The target is a thioredoxin-like fold domain-containing protein from Archaea.

Target sequence: MTIYLEVITSPNCPHSPRAVRLAQNVLKEMHGVAFQEVSMITSQGMQIAQAYGVNATPAIVLNGRISFVGVPAKKVLQKMLDEELKKETEKNSYFF

Starting nanobody, numbered sequentially along the chain: EVQLVESGGGLVQAGGSLRLSCVASGIISDLYQMAWYRQPPGNERDWVATIRGDSTRYADSVKGRFTVSRDNAKNTLYLQMNSLEPEDTATYYCWDLRNRIWGQGTLVTVSS

Predicted structure:
Amino acid sequence: MTIYLEVITSPNCPHSPRAVRLAQNVLKEMHGVAFQEVSMITSQGMQIAQAYGVNATPAIVLNGRISFVGVPAKKVLQKMLDEELKKETEKNSYFF
Amino acid sequence: EVQLVESGGGLVQAGGSLRLSCVASGIISDLYQMAWYRQPPGNERDWVATIRGDSTRYADSVKGRFTVSRDNAKNTLYLQMNSLEPEDTATYYCWDLRNRIWGQGTLVTVSS
């Protein structure tokens, strides 16, 4: 099972590029995570941000749920991803 | 291998009502985090509503007129649309927020 990591960004936010680079760097060391930047500069990105309820950028969204607003420390992001991967393993074991 | 199939679209007069259905299939689909979007003719998809667990959120343009609900026994998501206006004319899509899967869409046409 793949978990989905999305970083919601806006064009005038100076911290958004940092969150994207952090996510990319963390994912070099992890498996089972698909990553996408969702930029609010586009109409589609704005609509996705609204669906998630994002009020501030950058926002870290894991499997459709806002998990952090801002730029987390690397270890914090790693822990959040590890916890989400554990939830997916436990959920799949229950269904199987 | 999650699939979403929308149904219930059709032609309705302004002021009328429709209920859309989105049936989910697959091993992991549980409808916990779902959304409705719509795509008016010639336009991009617009967010309509989100349901996450028991919590719901709506676009301002549909608040008070549309209600999203879920029947887990039937693995079905619903969108109840009341007081329809011509501006609600669109293809309506359900979307699984967790699995990032779109349905095929169902067309709603609201005549004046």
């Amino acid at each position: 099972m793949t978990i989905y990591l999305e970083v919601i960004t806006s064009p005038n936010c100076p911290h958004s590029p940092r969150a994207v680079r952090l996510a990319q760097n963390v994912l070099k060391e992890m498996h089972g995570v698909a990553f996408q930047e969702v930029s609010m500069i586009t109409s589609q990105g704005m609509q996705i941000a609204q669906a998630y309820g994002v009020n501030a950028t950058p926002a870290i969204v894991l499997n459709g749920r806002i998990s952090f607003v801002g730029v987390p420390a690397k270890k914090v992001l790693q822990k959040m991803l590890d916890e989400e991967l554990k939830k997916e393993t436990e959920k799949n074991s229950y269904f199987f | 291998e999650v699939q979403l199939v929308e149904s219930g679209g059709g032609l309705v007069q302004a002021g009328g009502s429709l209920r859309l259905s989105c049936v989910a299939s697959g091993i992991i689909s549980d409808l916990y985090q779902m959304a409705w979007y719509r795509q008016p003719p010639g336009n991009e998809r617009d967010w309509v509503a989100t349901i996450r667990g028991d919590s719901t959120r709506y676009a301002d343009s549909v608040k008070g007129r549309f209600t999203v609900s879920r029947d887990n026994a039937k693995n079905t998501l619903y969108l109840q649309m009341n007081s329809l206006e011509p501006e609600d004319t669109a293809t309506y899509y359900c979307w699984d927020l967790r699995n990032r899967i779109w349905g095929q869409g169902t067309l709603v046409t609201v005549s004046s």

The structures and outcomes described here are all computed, with each design judged at its predicted interface, and none is measured.

We begin with two changes to the nanobody, Q to R at position 33 in CDR1 and R to D at position 52 in CDR2. The starting design has no reliable placement on the target, so neither old residue has known contacts. The pair ranks better and becomes the template for further changes. R33 hydrogen-bonds to the backbone of target N63 and lies against target R65, despite their shared positive charge. D52 forms a salt bridge with R65 and may ease that repulsion, though neither change can take the credit alone.

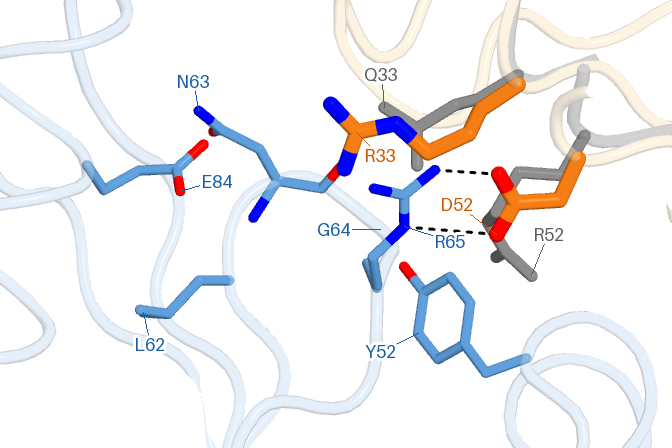
Q to R at position 33 and R to D at position 52 near target N63 and R65, with old side chains gray, new ones orange and target residues blue. Dashes in these pictures mark polar contacts in a single prediction; the discussion ignores those that don't recur across predictions.

The next step changes R to H at position 57 in CDR2, where the arginine hydrogen-bonds to the backbone of target Q50 and A51. The design ranks worse and loses its well-defined placement. Histidine may be too short to supply the same bonds, and R57 stays.

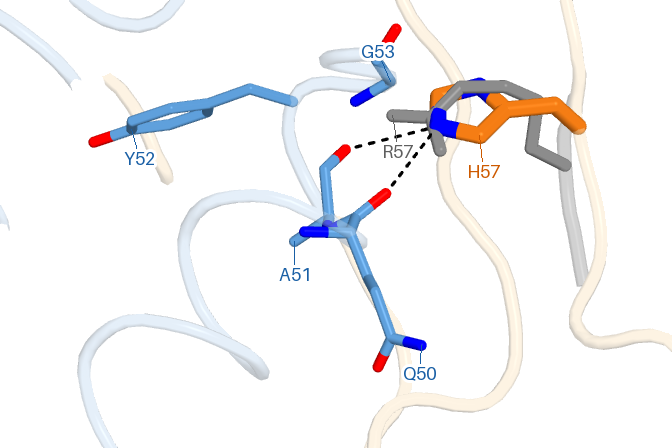
R to H at position 57, beside target Q50, A51, Y52 and G53.

In CDR3, N to P at position 99 replaces a residue with no consistent target contact. Predicted affinity falls, and the complex becomes uncertain. Lost contacts cannot explain this, but proline restricts the backbone and might distort the loop. The template keeps N99.

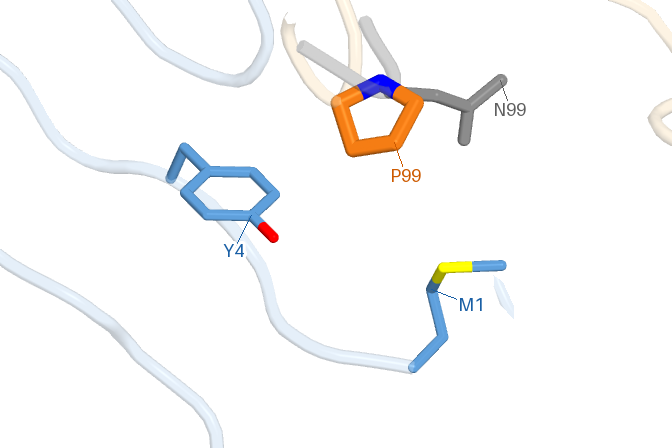
N to P at position 99, overlaid on the template's pose near target M1 and Y4.

Back in CDR1, Y to D at position 32 replaces a ring that rests against target R65. This is predicted to improve binding, and D32 joins the template. The aspartate makes its own salt bridge to R65. With the nanobody's R33 so close to that arginine, added negative charge probably suits the spot better than an aromatic ring.

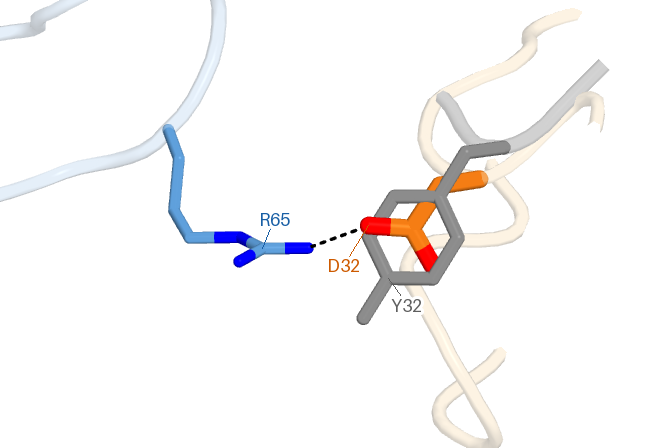
Y to D at position 32, next to target R65.

Next comes R to L at position 100 in CDR3. The arginine leans on target Y4 and forms a salt bridge with target E6. Predicted affinity drops sharply, so R100 remains. Leucine still touches Y4 but cannot pair with E6, which is the likely cost. Elsewhere, the nanobody's Y37 gains a hydrogen bond to the backbone of target Q47, while its R57 loses contact with target G53.

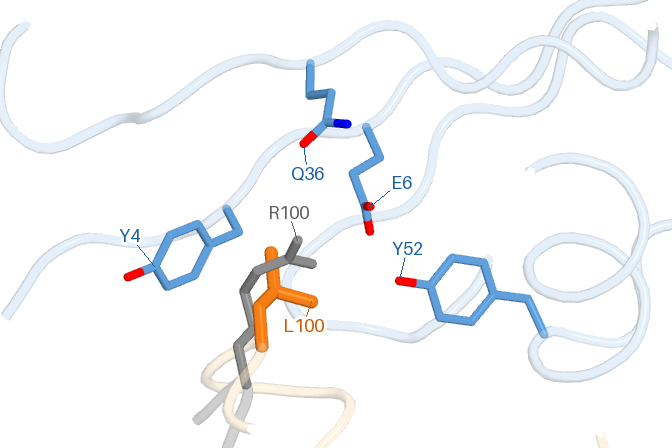
R to L at position 100, with target Y4, E6, Q36 and Y52.

Also in CDR3, L to N at position 97 replaces a side chain nestled against target Y52 and G64. The result ranks far worse, with no dependable binding mode, and L97 is kept. Asparagine is similar in size but polar, which suggests that this patch favors a hydrophobic partner.

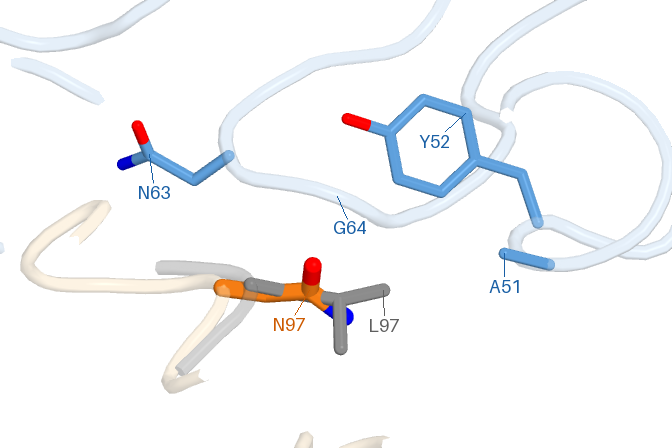
L to N at position 97, near target Y52 and G64.

The following step combines D to E at position 32 with R to N at position 57. D32 pairs with target R65, while R57 bonds to the backbone of target Q50 and A51 and touches G53. Together the changes are expected to hurt, and neither is adopted. E32 preserves the salt bridge, but N57 only grazes Q50. That makes position 57 the likelier cause, although the step does not separate the two.

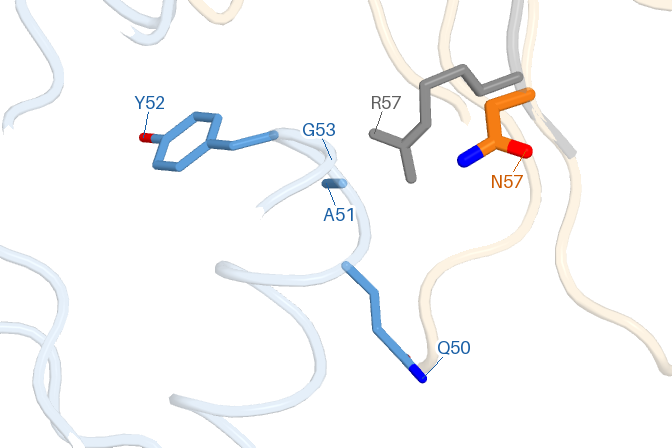
R to N at position 57, alongside target Q50, A51, Y52 and G53.

With R to S at position 33, we replace the side chain that bonds to the target's N63 backbone and lies along R65. This ranks worse, leaving the template as it was. Serine hydrogen-bonds to R65, and the nanobody's R98 gains a salt bridge with target E84. The N63 bond and the packing are gone, however, and they seem to be worth more than relief from the like charge.

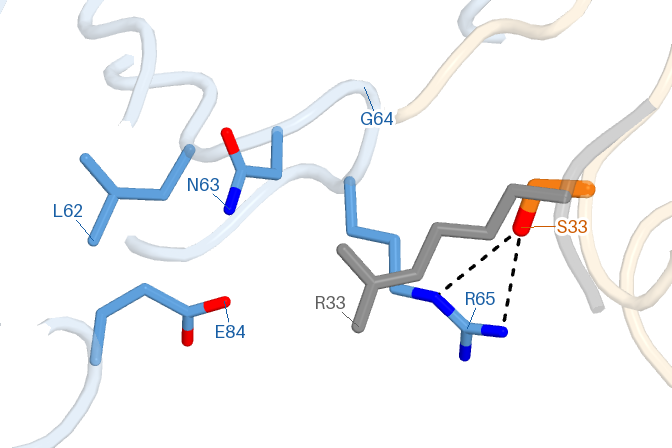
R to S at position 33, with target N63, R65 and E84.

Another pair follows: D to Y at position 32 and T to I at position 50 in CDR2. D32 has its salt bridge to target R65, and T50 hydrogen-bonds to the backbone of target A51. The combination is predicted to impair binding severely, and both changes are dropped. No clear placement emerges. Tyrosine has already proved less favorable at 32, and isoleucine has no hydroxyl to offer A51, so both may contribute.

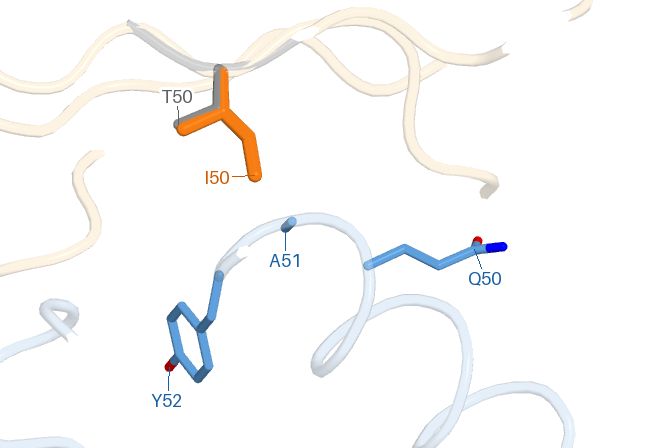
T to I at position 50, overlaid on the template's pose beside target Q50, A51 and Y52.

A single change, T to N at position 50, again replaces the threonine bonded to target A51. It ranks much worse, and the nanobody's position on the target becomes uncertain. Asparagine can form hydrogen bonds, so polarity alone appears insufficient. The compact shape of threonine and the placement of its hydroxyl probably matter, and T50 stays.

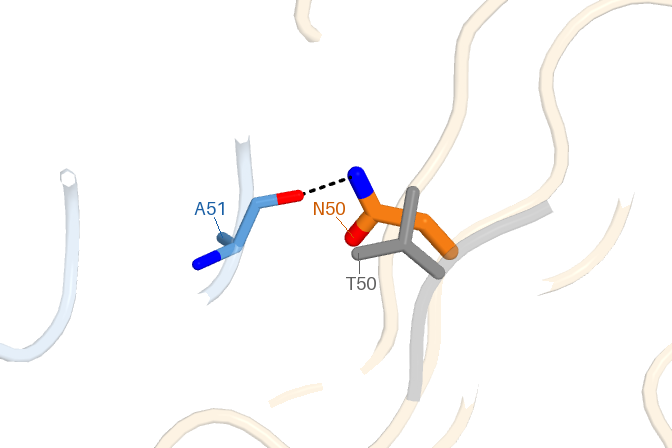
T to N at position 50, next to target A51.

Now we change R to V at position 100, replacing the arginine that meets target Y4 and E6. A large loss of affinity is predicted, and the complex is poorly defined. Valine is uncharged like leucine and shorter still, so it likely has even less to offer these residues. The template is unchanged.

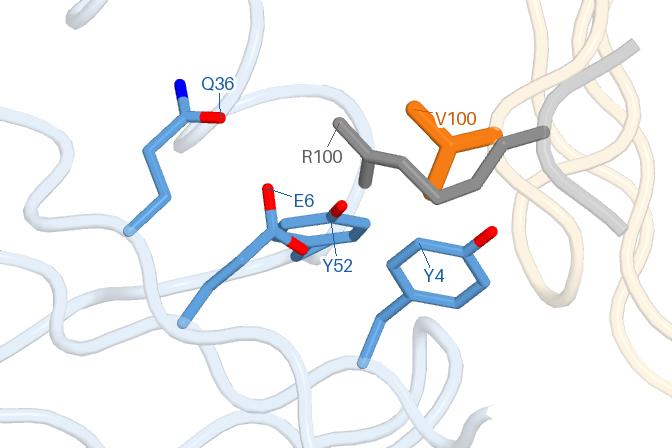
R to V at position 100, with target Y4, E6, Q36 and Y52.

In CDR2, R to W at position 57 replaces the arginine that bonds to the target's Q50 and A51 backbone and touches G53. The change is expected to help, and W57 enters the template. Tryptophan keeps the backbone hydrogen bonds while spreading its rings over target A51, Y52 and G53. The gain plausibly comes from combining a hydrogen-bond donor with a broad packing surface.

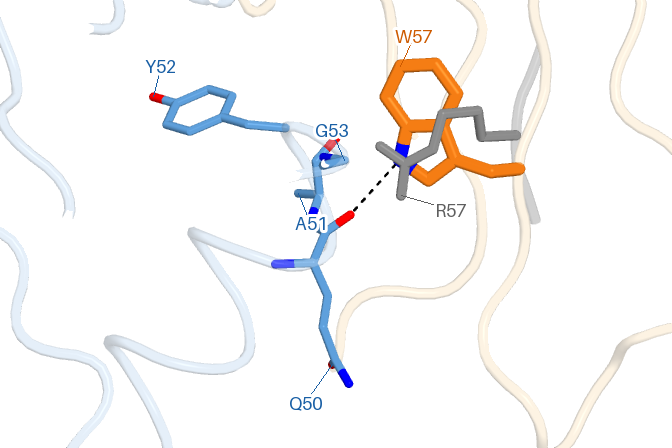
R to W at position 57, beside target Q50, A51, Y52 and G53.

From this template, W to F at position 57 exchanges that bonded, closely packed tryptophan for another aromatic residue. Predicted affinity falls steeply, and W57 is retained. Phenylalanine still covers target A51, Y52 and G53, but it has no ring NH and the backbone bonds disappear. The nanobody gains contacts from Y37 to target A51 and from E44 to target S43, yet these do not compensate. Packing alone seems inadequate here.

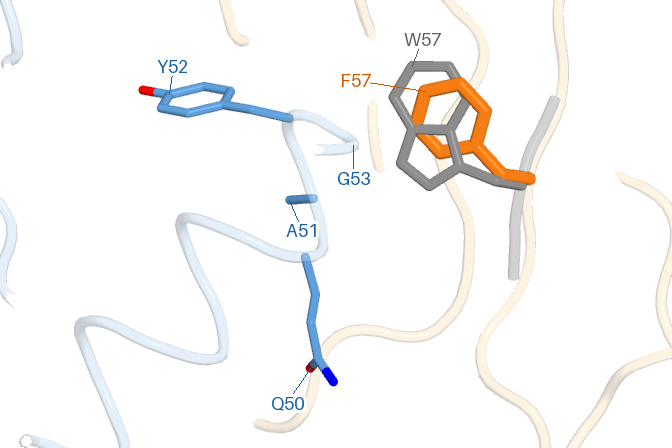
W to F at position 57, against target Q50, A51, Y52 and G53.

Returning to CDR1, R to K at position 33 replaces the arginine that reaches the target's N63 backbone and flanks R65. The variant ranks far worse and cannot be placed with confidence, so it is set aside. Lysine keeps the positive charge but lacks the flat guanidinium group. It may suffer the repulsion from R65 without matching arginine's bonding and packing.

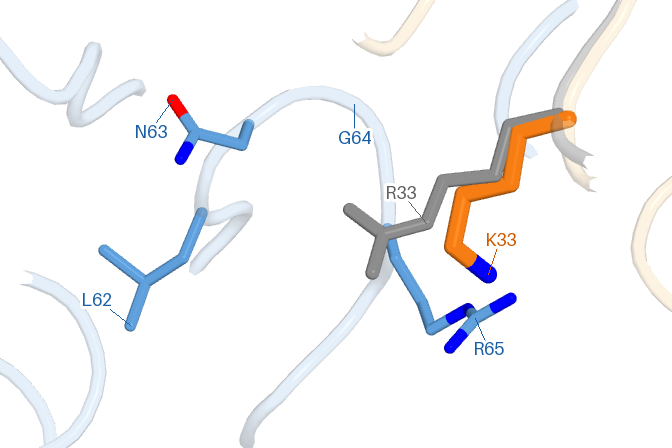
R to K at position 33, overlaid on the template's pose near target N63 and R65.

At the same site, R to W at position 33 puts an aromatic residue in place of the arginine touching target N63 and R65. This is expected to hurt considerably, and again there is no trustworthy placement. Tryptophan is flat and can donate a hydrogen bond, but its rigid bulk may not fit where the flexible arginine does. R33 remains.

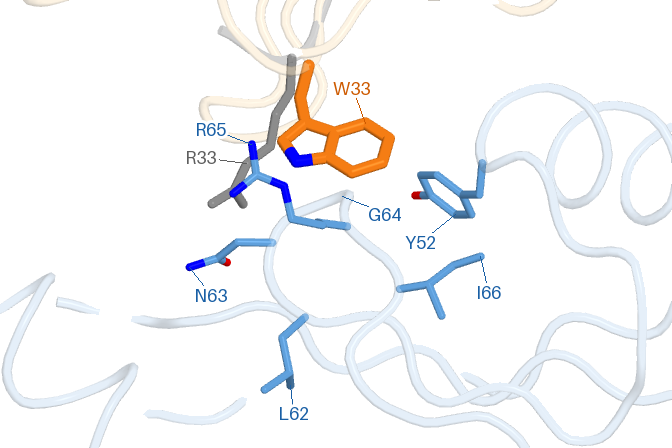
R to W at position 33, overlaid on the template's pose near target Y52, N63 and R65.

In CDR3, R to H at position 100 alters the partner of target Y4 and E6. The design ranks worse and is not carried forward. Histidine keeps the Y4 contact and hydrogen-bonds to E6, while the nanobody's Y37 comes to rest on target A51. The loss is smaller than with leucine or valine, consistent with a hydrogen bond partly standing in for the salt bridge.

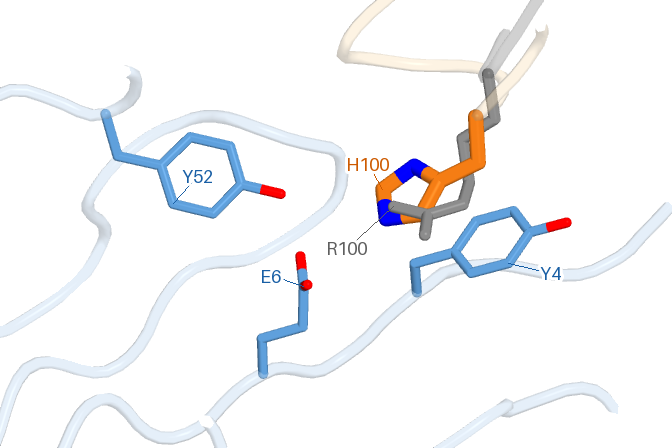
R to H at position 100, with target Y4, E6 and Y52.

Then R to W at position 100 replaces the same arginine, which sits against target Y4 and pairs with E6. Binding is predicted to be greatly impaired, with no settled arrangement of the complex. Tryptophan brings no charge for E6 and may be too bulky to bond as histidine does. The template keeps R100.

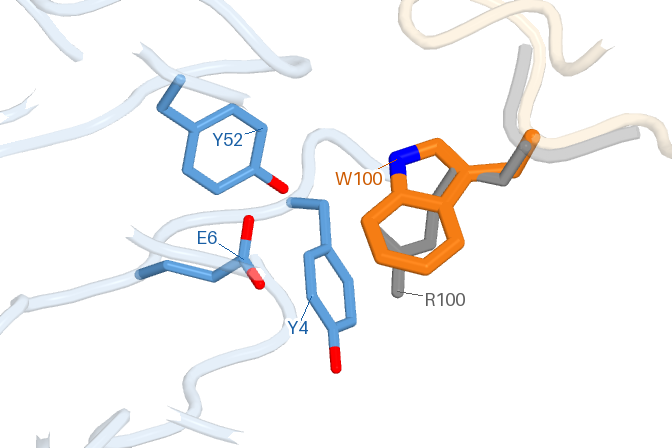
R to W at position 100, overlaid on the template's pose near target Y4, E6 and Y52.

The change W to G at position 57 concerns the residue that bonds and packs along target Q50 to G53. It ranks far worse, and the placement becomes unreliable. With no side chain, glycine presumably forfeits both the ring's hydrogen bonding and its packing. W57 stays.

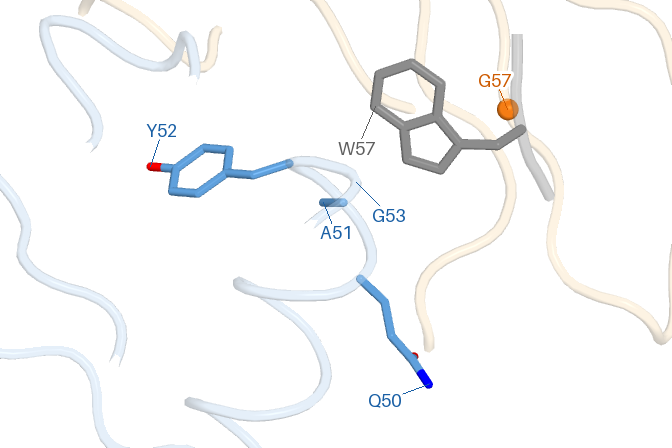
W to G at position 57, beside target Q50, A51, Y52 and G53.

We revisit R to S at position 33, now with W57 in the template and R33 still contacting target N63 and R65. Predicted affinity falls a long way, and the change is rejected. As before, serine bonds to R65 but loses N63, and the nanobody's R98 pairs with target E84. This time R98 also lies close to R65, and their like charges may add to the penalty.

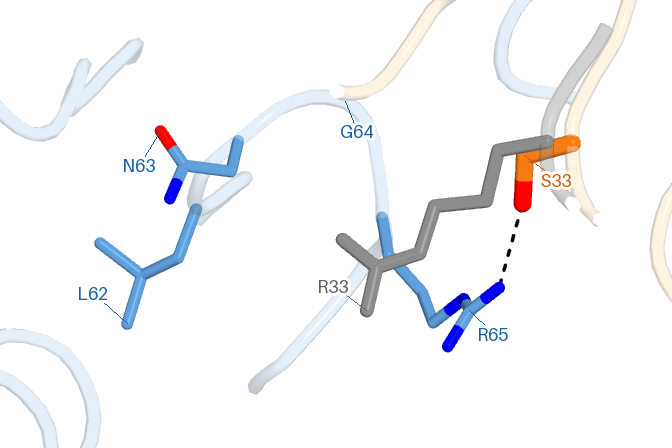
R to S at position 33, with target L62, N63, G64 and R65.

The best design overall carries four changes: Y to D at position 32, Q to R at position 33, R to D at position 52 and R to W at position 57. It ranks far better than the starting nanobody, although its predicted interface is only moderately confident.

Final sequence: EVQLVESGGGLVQAGGSLRLSCVASGIISDLDRMAWYRQPPGNERDWVATIDGDSTWYADSVKGRFTVSRDNAKNTLYLQMNSLEPEDTATYYCWDLRNRIWGQGTLVTVSS

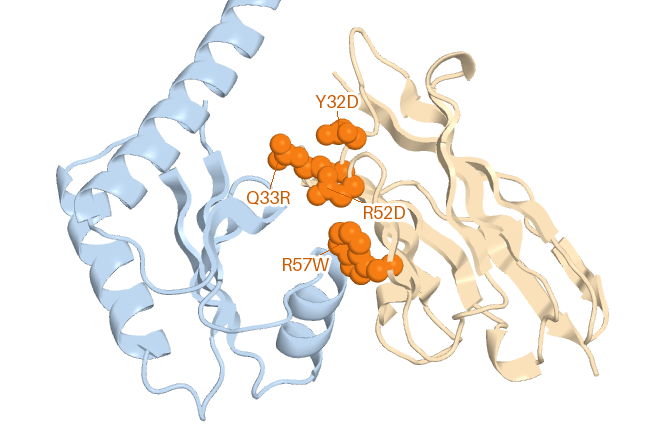
The whole final complex, with the target pale blue, the nanobody pale orange and the side chains that differ from the start as orange spheres.

Against this target, the predictions favor aspartates at nanobody positions 32 and 52 to pair with target R65, though D52 is never tested alone. Beside them, position 33 does best with arginine, which reaches the target's N63 backbone despite the nearby like charge. Position 100 also favors arginine, to meet both Y4 and E6 on the target.

Along target Q50 to G53, the favored side chains combine shape with backbone hydrogen bonding: tryptophan at nanobody position 57 and threonine at 50. A hydrophobic leucine at 97 suits target Y52. The modelled interface also includes the nanobody's I28 against target F95, its framework W47 against target Q47, Q50 and A51, and its R98 and N99 bonding to target E88 and K91 respectively. Of these, only N99 is varied, and proline is disfavored there.

The predictions argue against uncharged replacements at 100, asparagine at 50 or 97, and residues at 57 that are small or cannot donate a hydrogen bond. Similar chemistry is no safe guide either, since lysine at 33 and phenylalanine at 57 both bring large predicted losses.